# Mutating a minibinder against EthD

The target was EthD, the ethyl tert-butyl ether degradation protein.

Target sequence: MAGAKIVVLYPRPKDIEAFDRIYHDEHVPMVGEKMSHKTKVVISKVVASPQGEPPFHLVVELYYKSMADLQASAGSAGGKETVDHAHEISTGGAPIFLITEEETLTF

Starting binder sequence: MSPKEELEEVLREEIPFMPWMHLFNAYYGVSEGDSPEALRKKYEEARDYVREEIKKTSGETRRRLERGLRILKKLYEEVR

Co-folded model of the target and the binder:
Amino acid sequence: MAGAKIVVLYPRPKDIEAFDRIYHDEHVPMVGEKMSHKTKVVISKVVASPQGEPPFHLVVELYYKSMADLQASAGSAGGKETVDHAHEISTGGAPIFLITEEETLTF
Amino acid sequence: MSPKEELEEVLREEIPFMPWMHLFNAYYGVSEGDSPEALRKKYEEARDYVREEIKKTSGETRRRLERGLRILKKLYEEVR
């Protein structure tokens, strides 16, 4: 059955070390506390791209059992706080948010 | 064009996250056949967030939000 995800794409920050420190020390705890209903968070650091300079530094996926849970989470006061903080820390440009429906295939 | 299709067009425009998310919630709730009570709650929340954001915005973003609000009202009247 289809789950849902919020995908967050962070442009390359001006100072990668500072961004990674703030993300880990401040943003991750906020996601844990404020993003209700999530079932898993995957944080992917972009290492390289065959197209050249990667346009994003960090790809984050917040997993939900359903779109209804995603809607409740992202539409909440905690969702607002989290999104506002993502904008504050993303010194390379505004983060991009994608709302997705997903299907998981196991092989 | 139906109000649902018009709202889908607004959702493809660049607008602030919180009003966007609430407009999307209402749009998606109609698509999924949400109960009348759930739709009313989503409508009211979207209406309130969009109204508050309009107060803080100008230019093209404000016009997009104003259009979104008008379409949201039409959509809710159609489905309630």

Every structure and outcome here was computed, and none was measured in an experiment.

## Round 1: N25Y

Carrying N25Y, the binder was predicted to bind more weakly than the parent sequence, meaning the best design so far. Asn25, on the binder's second helix, rested against the target's Gln71. Tyrosine also reached the target's Met67 and Ala68, but the binder's Lys42 lost its hydrogen bond to Gln71. The ring may have disturbed more than it added, and we kept Asn25.

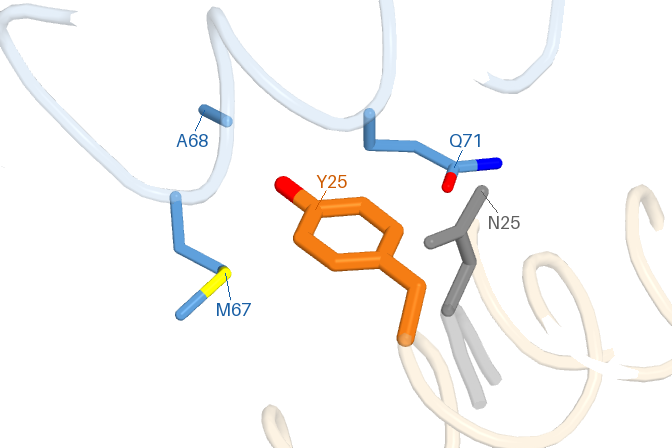
N25Y, with the old side chain in gray, the new one in orange, and the target's Met67, Ala68 and Gln71 in blue. Only one of the repeated predictions is pictured each time, with dashes for its possible hydrogen bonds; only those that persist from model to model count as bonds in the text.

## Round 2: M18F

Engineered into the parent sequence, M18F tightened predicted binding. Met18, on the same helix, lay against the target's Gly75 and Lys80. Phenylalanine kept both and added Ser76 in a target loop. Glycine has no side chain, so a flat ring probably covered the exposed backbone well. This became the new parent sequence.

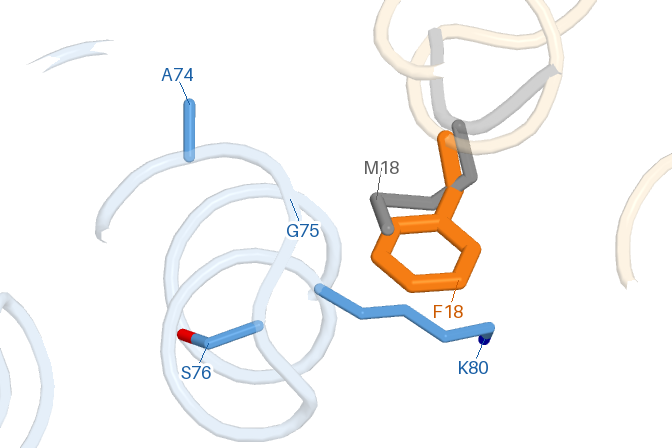
M18F beside the target's Ala74, Gly75, Ser76 and Lys80.

## Round 3: F18E and M21W

For F18E with M21W, predicted affinity fell far below the parent's. The binder's Phe18 had covered the Gly75 patch, while its Met21 met the target's Gln71, Ala74 and Ile99. The variant could not be placed reliably. Either charge at 18 or bulk at 21 could have been responsible, and neither was kept.

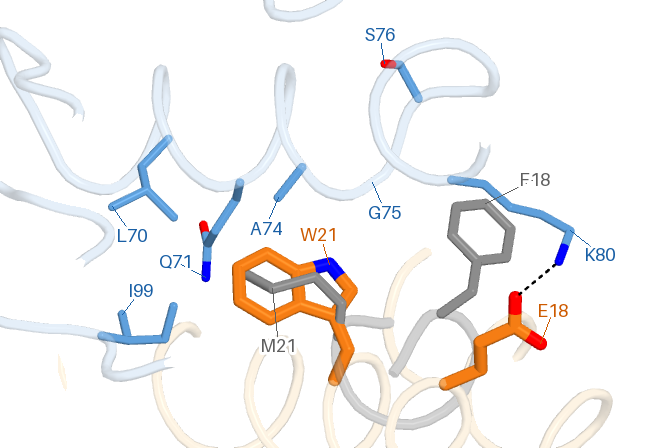
F18E and M21W near the target's Gln71, Ala74, Gly75, Lys80 and Ile99.

## Round 4: M21I

On this prediction, M21I left binding about the same. Isoleucine still met the target's Ala74 and Ile99 but lost Gln71, while the binder's Phe24 picked up the target's Met67. A branched hydrophobic residue of similar size apparently served about as well. With no clear gain, Met21 stayed.

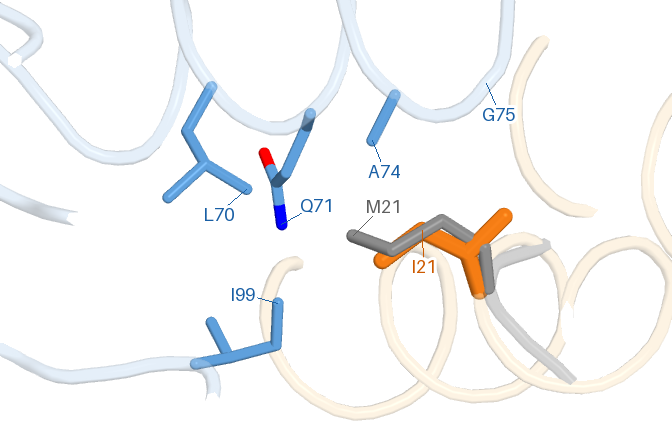
M21I among the target's Leu70, Gln71, Ala74 and Ile99.

## Round 5: M21V

With M21V, the binder was expected to be weaker than the parent sequence. Valine held on to the target's Ala74 but lost Gln71 and Ile99. Notice that isoleucine, just one carbon larger, had still reached Ile99. That suggested this position needed enough length to span the target's helix and strand, so methionine remained.

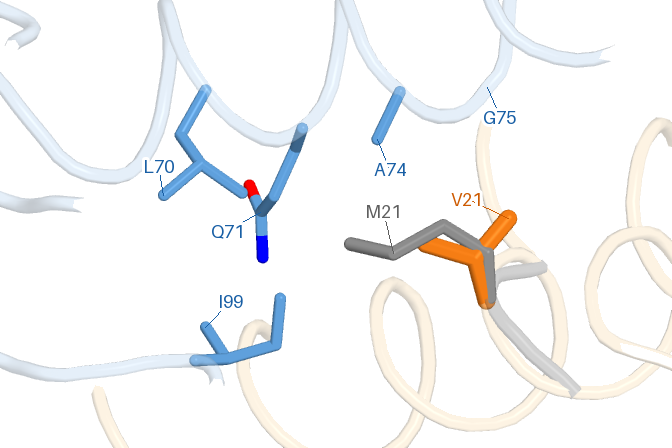
M21V with the target's Gln71, Ala74 and Ile99.

## Round 6: F24L

Introducing F24L greatly loosened modelled binding. Leucine, like the binder's Phe24 before it, touched Ile99 on a target strand. Nearby, the binder's Tyr28 stopped leaning on the target's Glu101, although the binder's Glu32 also moved clear of that like charge. These shifts hardly explained so large a loss. Perhaps the broader ring filled the space better, and it stayed.

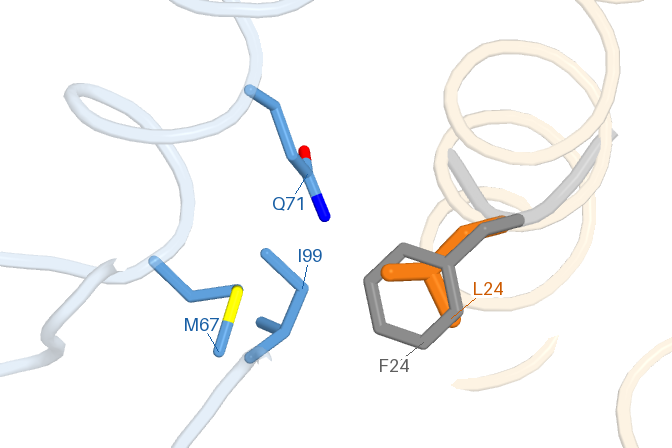
F24L near the target's Met67, Gln71 and Ile99.

## Round 7: W20S and F24L

Computed affinity declined steeply for W20S with F24L. The binder's Trp20 and Phe24, a helical turn apart, had both rested on the target's Ile99, and the variant gave no trustworthy complex. Less hydrophobic cover was a plausible cause, but F24L was already very costly alone, so we could not judge W20S separately. Both were dropped.

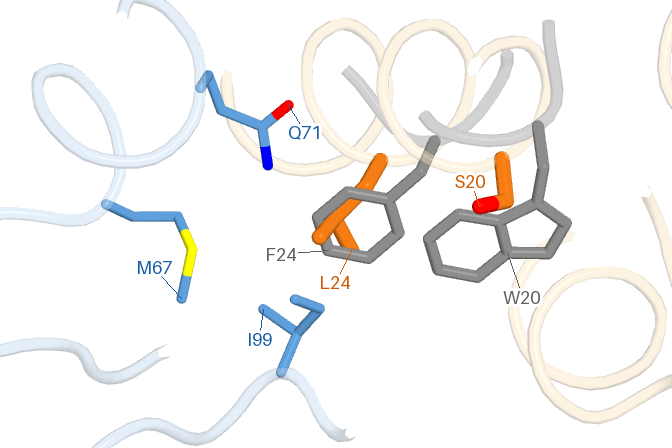
W20S and F24L with the target's Met67, Gln71 and Ile99.

## Round 8: N25S

By the prediction, N25S made binding weaker. Serine still touched the target's Gln71, and the binder's Met21 and Phe24 even gained the target's Leu70 and Met67, respectively. The contacts therefore did not explain the decline. Asparagine's longer amide may have suited the glutamine better, and it was retained.

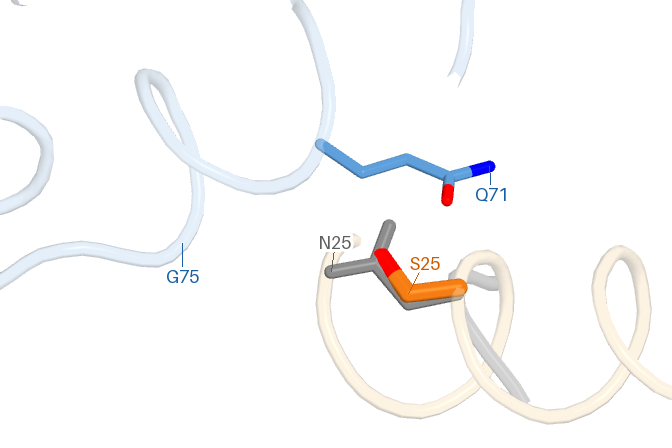
N25S beside the target's Gln71 and Gly75.

## Round 9: N25F

Carrying N25F, the binder was predicted to be far weaker than its parent. The ring reached past the target's Gln71 to Met67 and Leu70. Meanwhile, the binder's Phe17 lost the target's Ala74, Phe18 lost Ser76, and Met21 lost Gln71. As with tyrosine, a local gain seemed to unsettle the rest of the helix, and we set it aside.

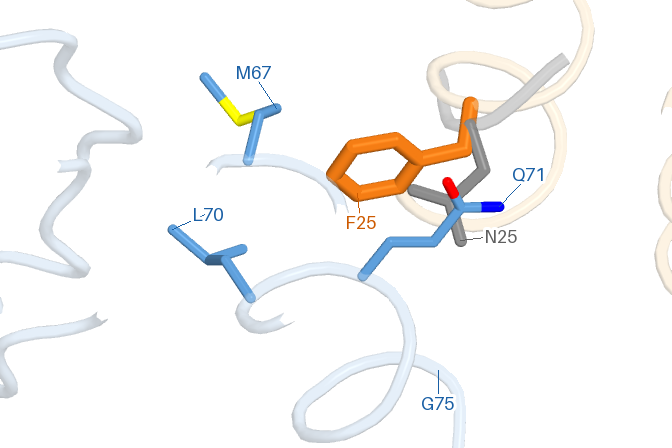
N25F against the target's Met67, Leu70 and Gln71.

## Round 10: F17R and N25D

Built into the parent sequence, F17R and N25D sharply loosened predicted binding. The binder's Phe17 had occupied a hydrophobic patch formed by the target's Ala74, Val83 and Phe97, while Asn25 met Gln71. No dependable binding geometry emerged. Each mutation put a charge into the interface, and either might have been costly to bury. Neither went forward.

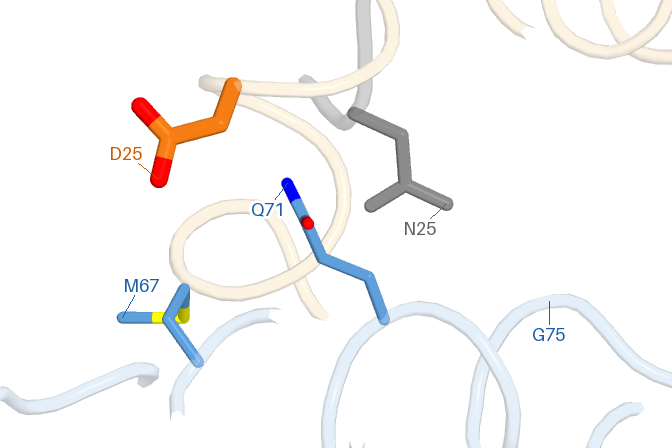
N25D, laid onto the earlier design's pose, near the target's Met67, Gln71 and Gly75.

## Round 11: N25L

The affinity forecast for N25L was a large decline. Asparagine had met the target's Gln71, but the leucine variant had no reliable placement from which to read contacts. Leucine is close to asparagine in size and lacks its polar amide, so size alone was probably not what this site required. Asn25 stayed.

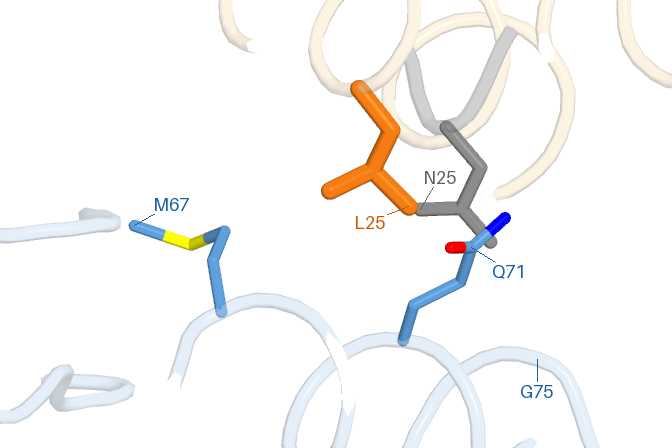
N25L with the target's Met67, Gln71 and Gly75.

## Round 12: Y28H

In the model, Y28H weakened binding. Tyr28, further along the binder's second helix, lay against the target's Met67 and Glu101 and hydrogen-bonded to the latter. Histidine kept Met67 but gave up Glu101, bonding to Gln71 instead. In this parent, that exchange apparently did not pay, and tyrosine remained.

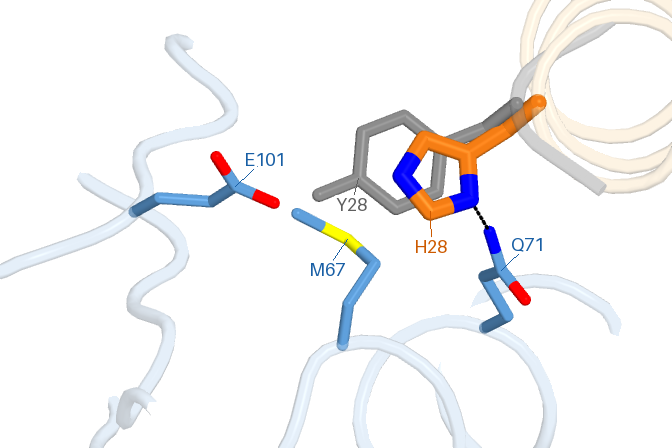
Y28H among the target's Met67, Gln71 and Glu101.

## Round 13: Y28Q

With Y28Q, the binder was again expected to be weaker than the parent sequence. Glutamine only grazed the target's Met67 and Gln71, and the hydrogen bond to Glu101 was gone. It seemed to find no firm seat to replace the one tyrosine had, so the parent was unchanged.

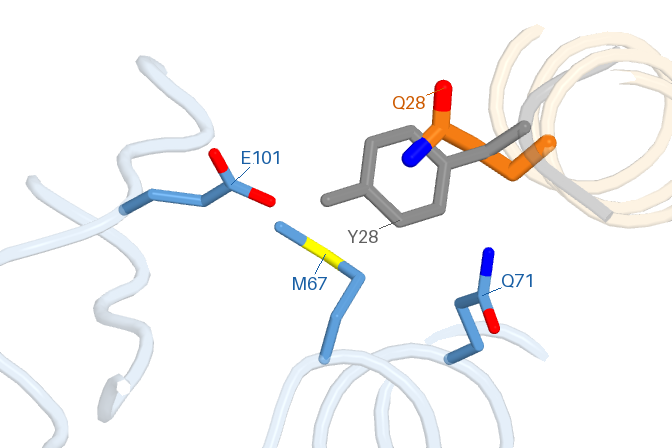
Y28Q near the target's Met67, Gln71 and Glu101.

## Round 14: F18Y

Placed in the parent sequence, F18Y greatly loosened computed binding. Tyrosine kept the target's Gly75 and Lys80 and made a hydrogen bond to the Gly75 backbone, but it lost Ser76. Accommodating the hydroxyl may have shifted the ring, though the contacts only partly explained a drop this large. We kept Phe18.

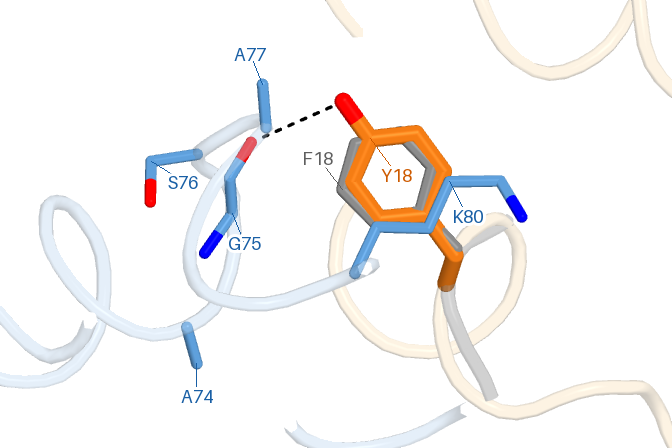
F18Y beside the target's Gly75, Ser76, Ala77 and Lys80.

## Round 15: M21D and K42H

Predicted affinity for M21D with K42H was far below the parent's. The binder's Met21 had touched the target's Gln71, Ala74 and Ile99, while Lys42, from the third helix, hydrogen-bonded to Gln71. The resulting complex was too uncertain to interpret. A short, charged aspartate seemed ill suited to that largely hydrophobic site, but we could not separate the mutations, and both were discarded.

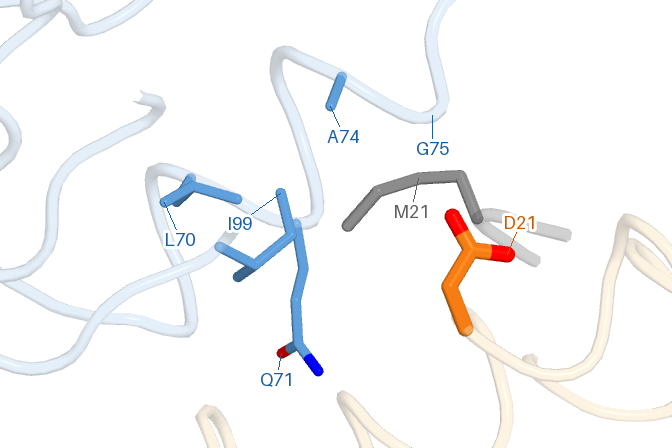
M21D, laid onto the earlier design's pose, near the target's Gln71, Ala74 and Ile99.

## Round 16: H22F

On this prediction, H22F made binding much weaker. The binder's His22 had sat against the target's Gly75 and hydrogen-bonded to its backbone. With phenylalanine, the binder found no convincing position. That ring cannot make the same bond, which may have helped locate the helix, so histidine stayed.

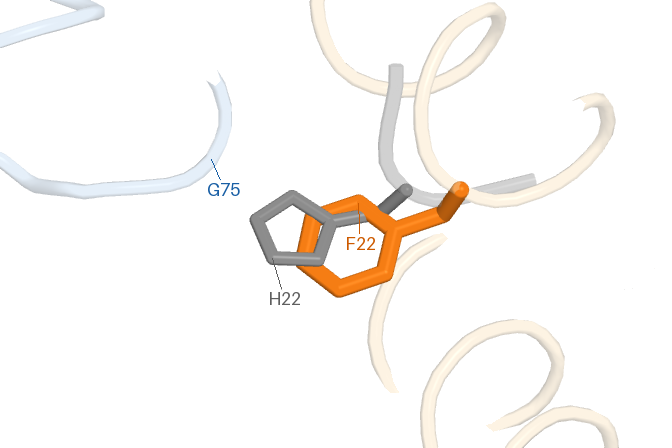
H22F beside the target's Gly75.

## Round 17: F17W and F18N

Carrying F17W and F18N, the binder was predicted to be far weaker than its parent. Trp17 kept the target's Ala74, Val83 and Phe97 and added a hydrogen bond to the Ala74 backbone. Asn18 bonded to the backbone of Gly75 and Ser76 but lost Lys80, and the binder's His22 no longer nestled against Gly75. The new bonds may not have repaid the lost packing, though neither mutation could be singled out. We kept neither.

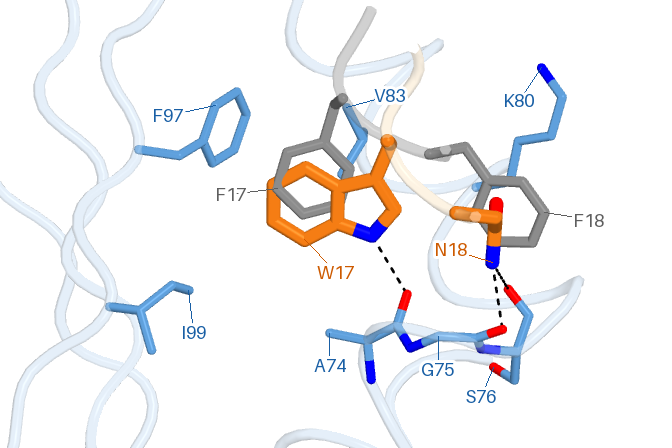
F17W and F18N with the target's Ala74, Gly75, Ser76, Lys80, Val83 and Phe97.

## Round 18: F17I and N25Y

Engineered in together, F17I and N25Y severely loosened modelled binding. The binder's Phe17 had met the target's Ala74, Val83 and Phe97, and Asn25 had met Gln71, but this variant could not be positioned with any certainty. N25Y alone had cost less, hinting that isoleucine added to the damage, although that round used a different parent. The pair was dropped.

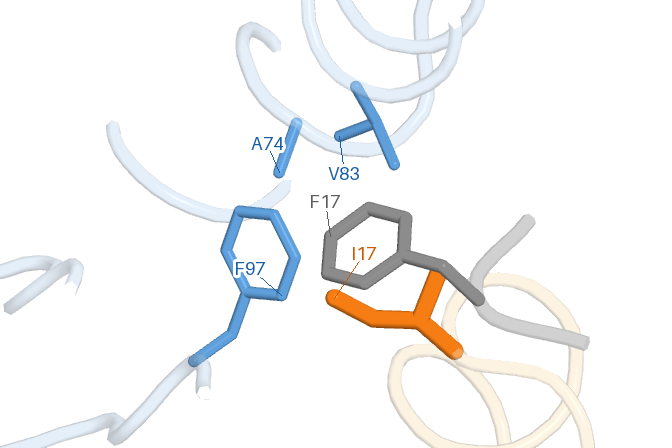
F17I near the target's Ala74, Val83 and Phe97.

## Round 19: Y28Q and K42H

For Y28Q with K42H, predicted affinity improved on the parent sequence. The binder's Gln28 left the target's Met67 and Glu101 and settled against Gln71. His42 only brushed Gln71, where lysine had made a hydrogen bond. The binder's Phe24 gained Met67, and its Glu32 no longer sat near the negatively charged Glu101.

Recall that Y28Q alone had lowered predicted affinity, so K42H made the difference in that background, though it was never tested alone. Perhaps the shorter histidine left room for glutamine beside Gln71. Both mutations were carried forward.

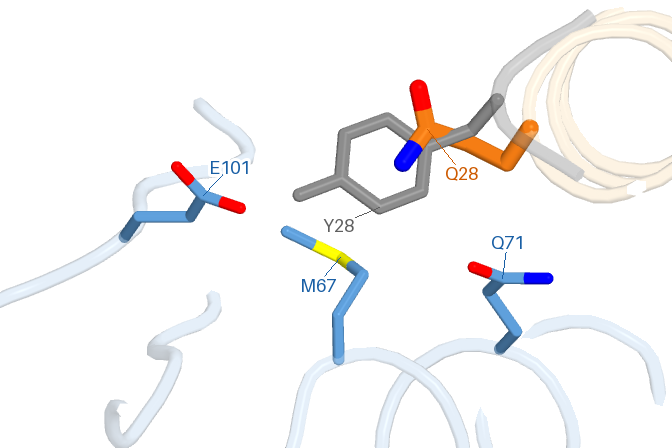
Y28Q with the target's Met67, Gln71 and Glu101.

## The resulting design

The best design combined M18F, Y28Q and K42H. It was predicted to bind far better than the starting binder, with a confidently modelled interface.

Final binder sequence: MSPKEELEEVLREEIPFFPWMHLFNAYQGVSEGDSPEALRKHYEEARDYVREEIKKTSGETRRRLERGLRILKKLYEEVR

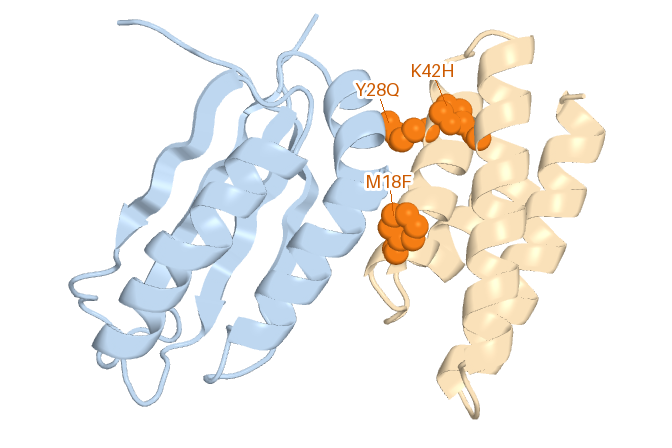
The whole final complex, with the target in pale blue, the binder in pale orange, and side chains that differ from the start as orange spheres.

## What this target wants from a binder

The predictions favored a largely hydrophobic face on the binder's second helix. Phe17 covered the target's Ala74, Val83 and Phe97, and a plain phenyl ring at 18 covered Gly75, Ser76 and Lys80. Trp20 and Phe24 met Ile99, with Phe24 also reaching Met67. Position 21 needed a sufficiently long hydrophobic side chain, either methionine or isoleucine. Positions 17 and 20 were only mutated alongside others, so their requirements were less certain.

They also favored specific polar residues along that face. His22 hydrogen-bonded to the target's Gly75 backbone. Asn25, which bonded to the Gln71 backbone in the final model, outperformed every replacement. At 28, glutamine was favored when paired with His42, and tyrosine when Lys42 remained.

The predictions argued against tyrosine at 18, valine at 21, leucine at 24, phenylalanine at 22, and bulky or hydrophobic residues at 25. Charges at 17, 18, 21 or 25 also accompanied large predicted losses, though always in paired mutations. Extra contacts or hydrogen bonds were not enough on their own, and they tended to fare poorly when existing packing was lost.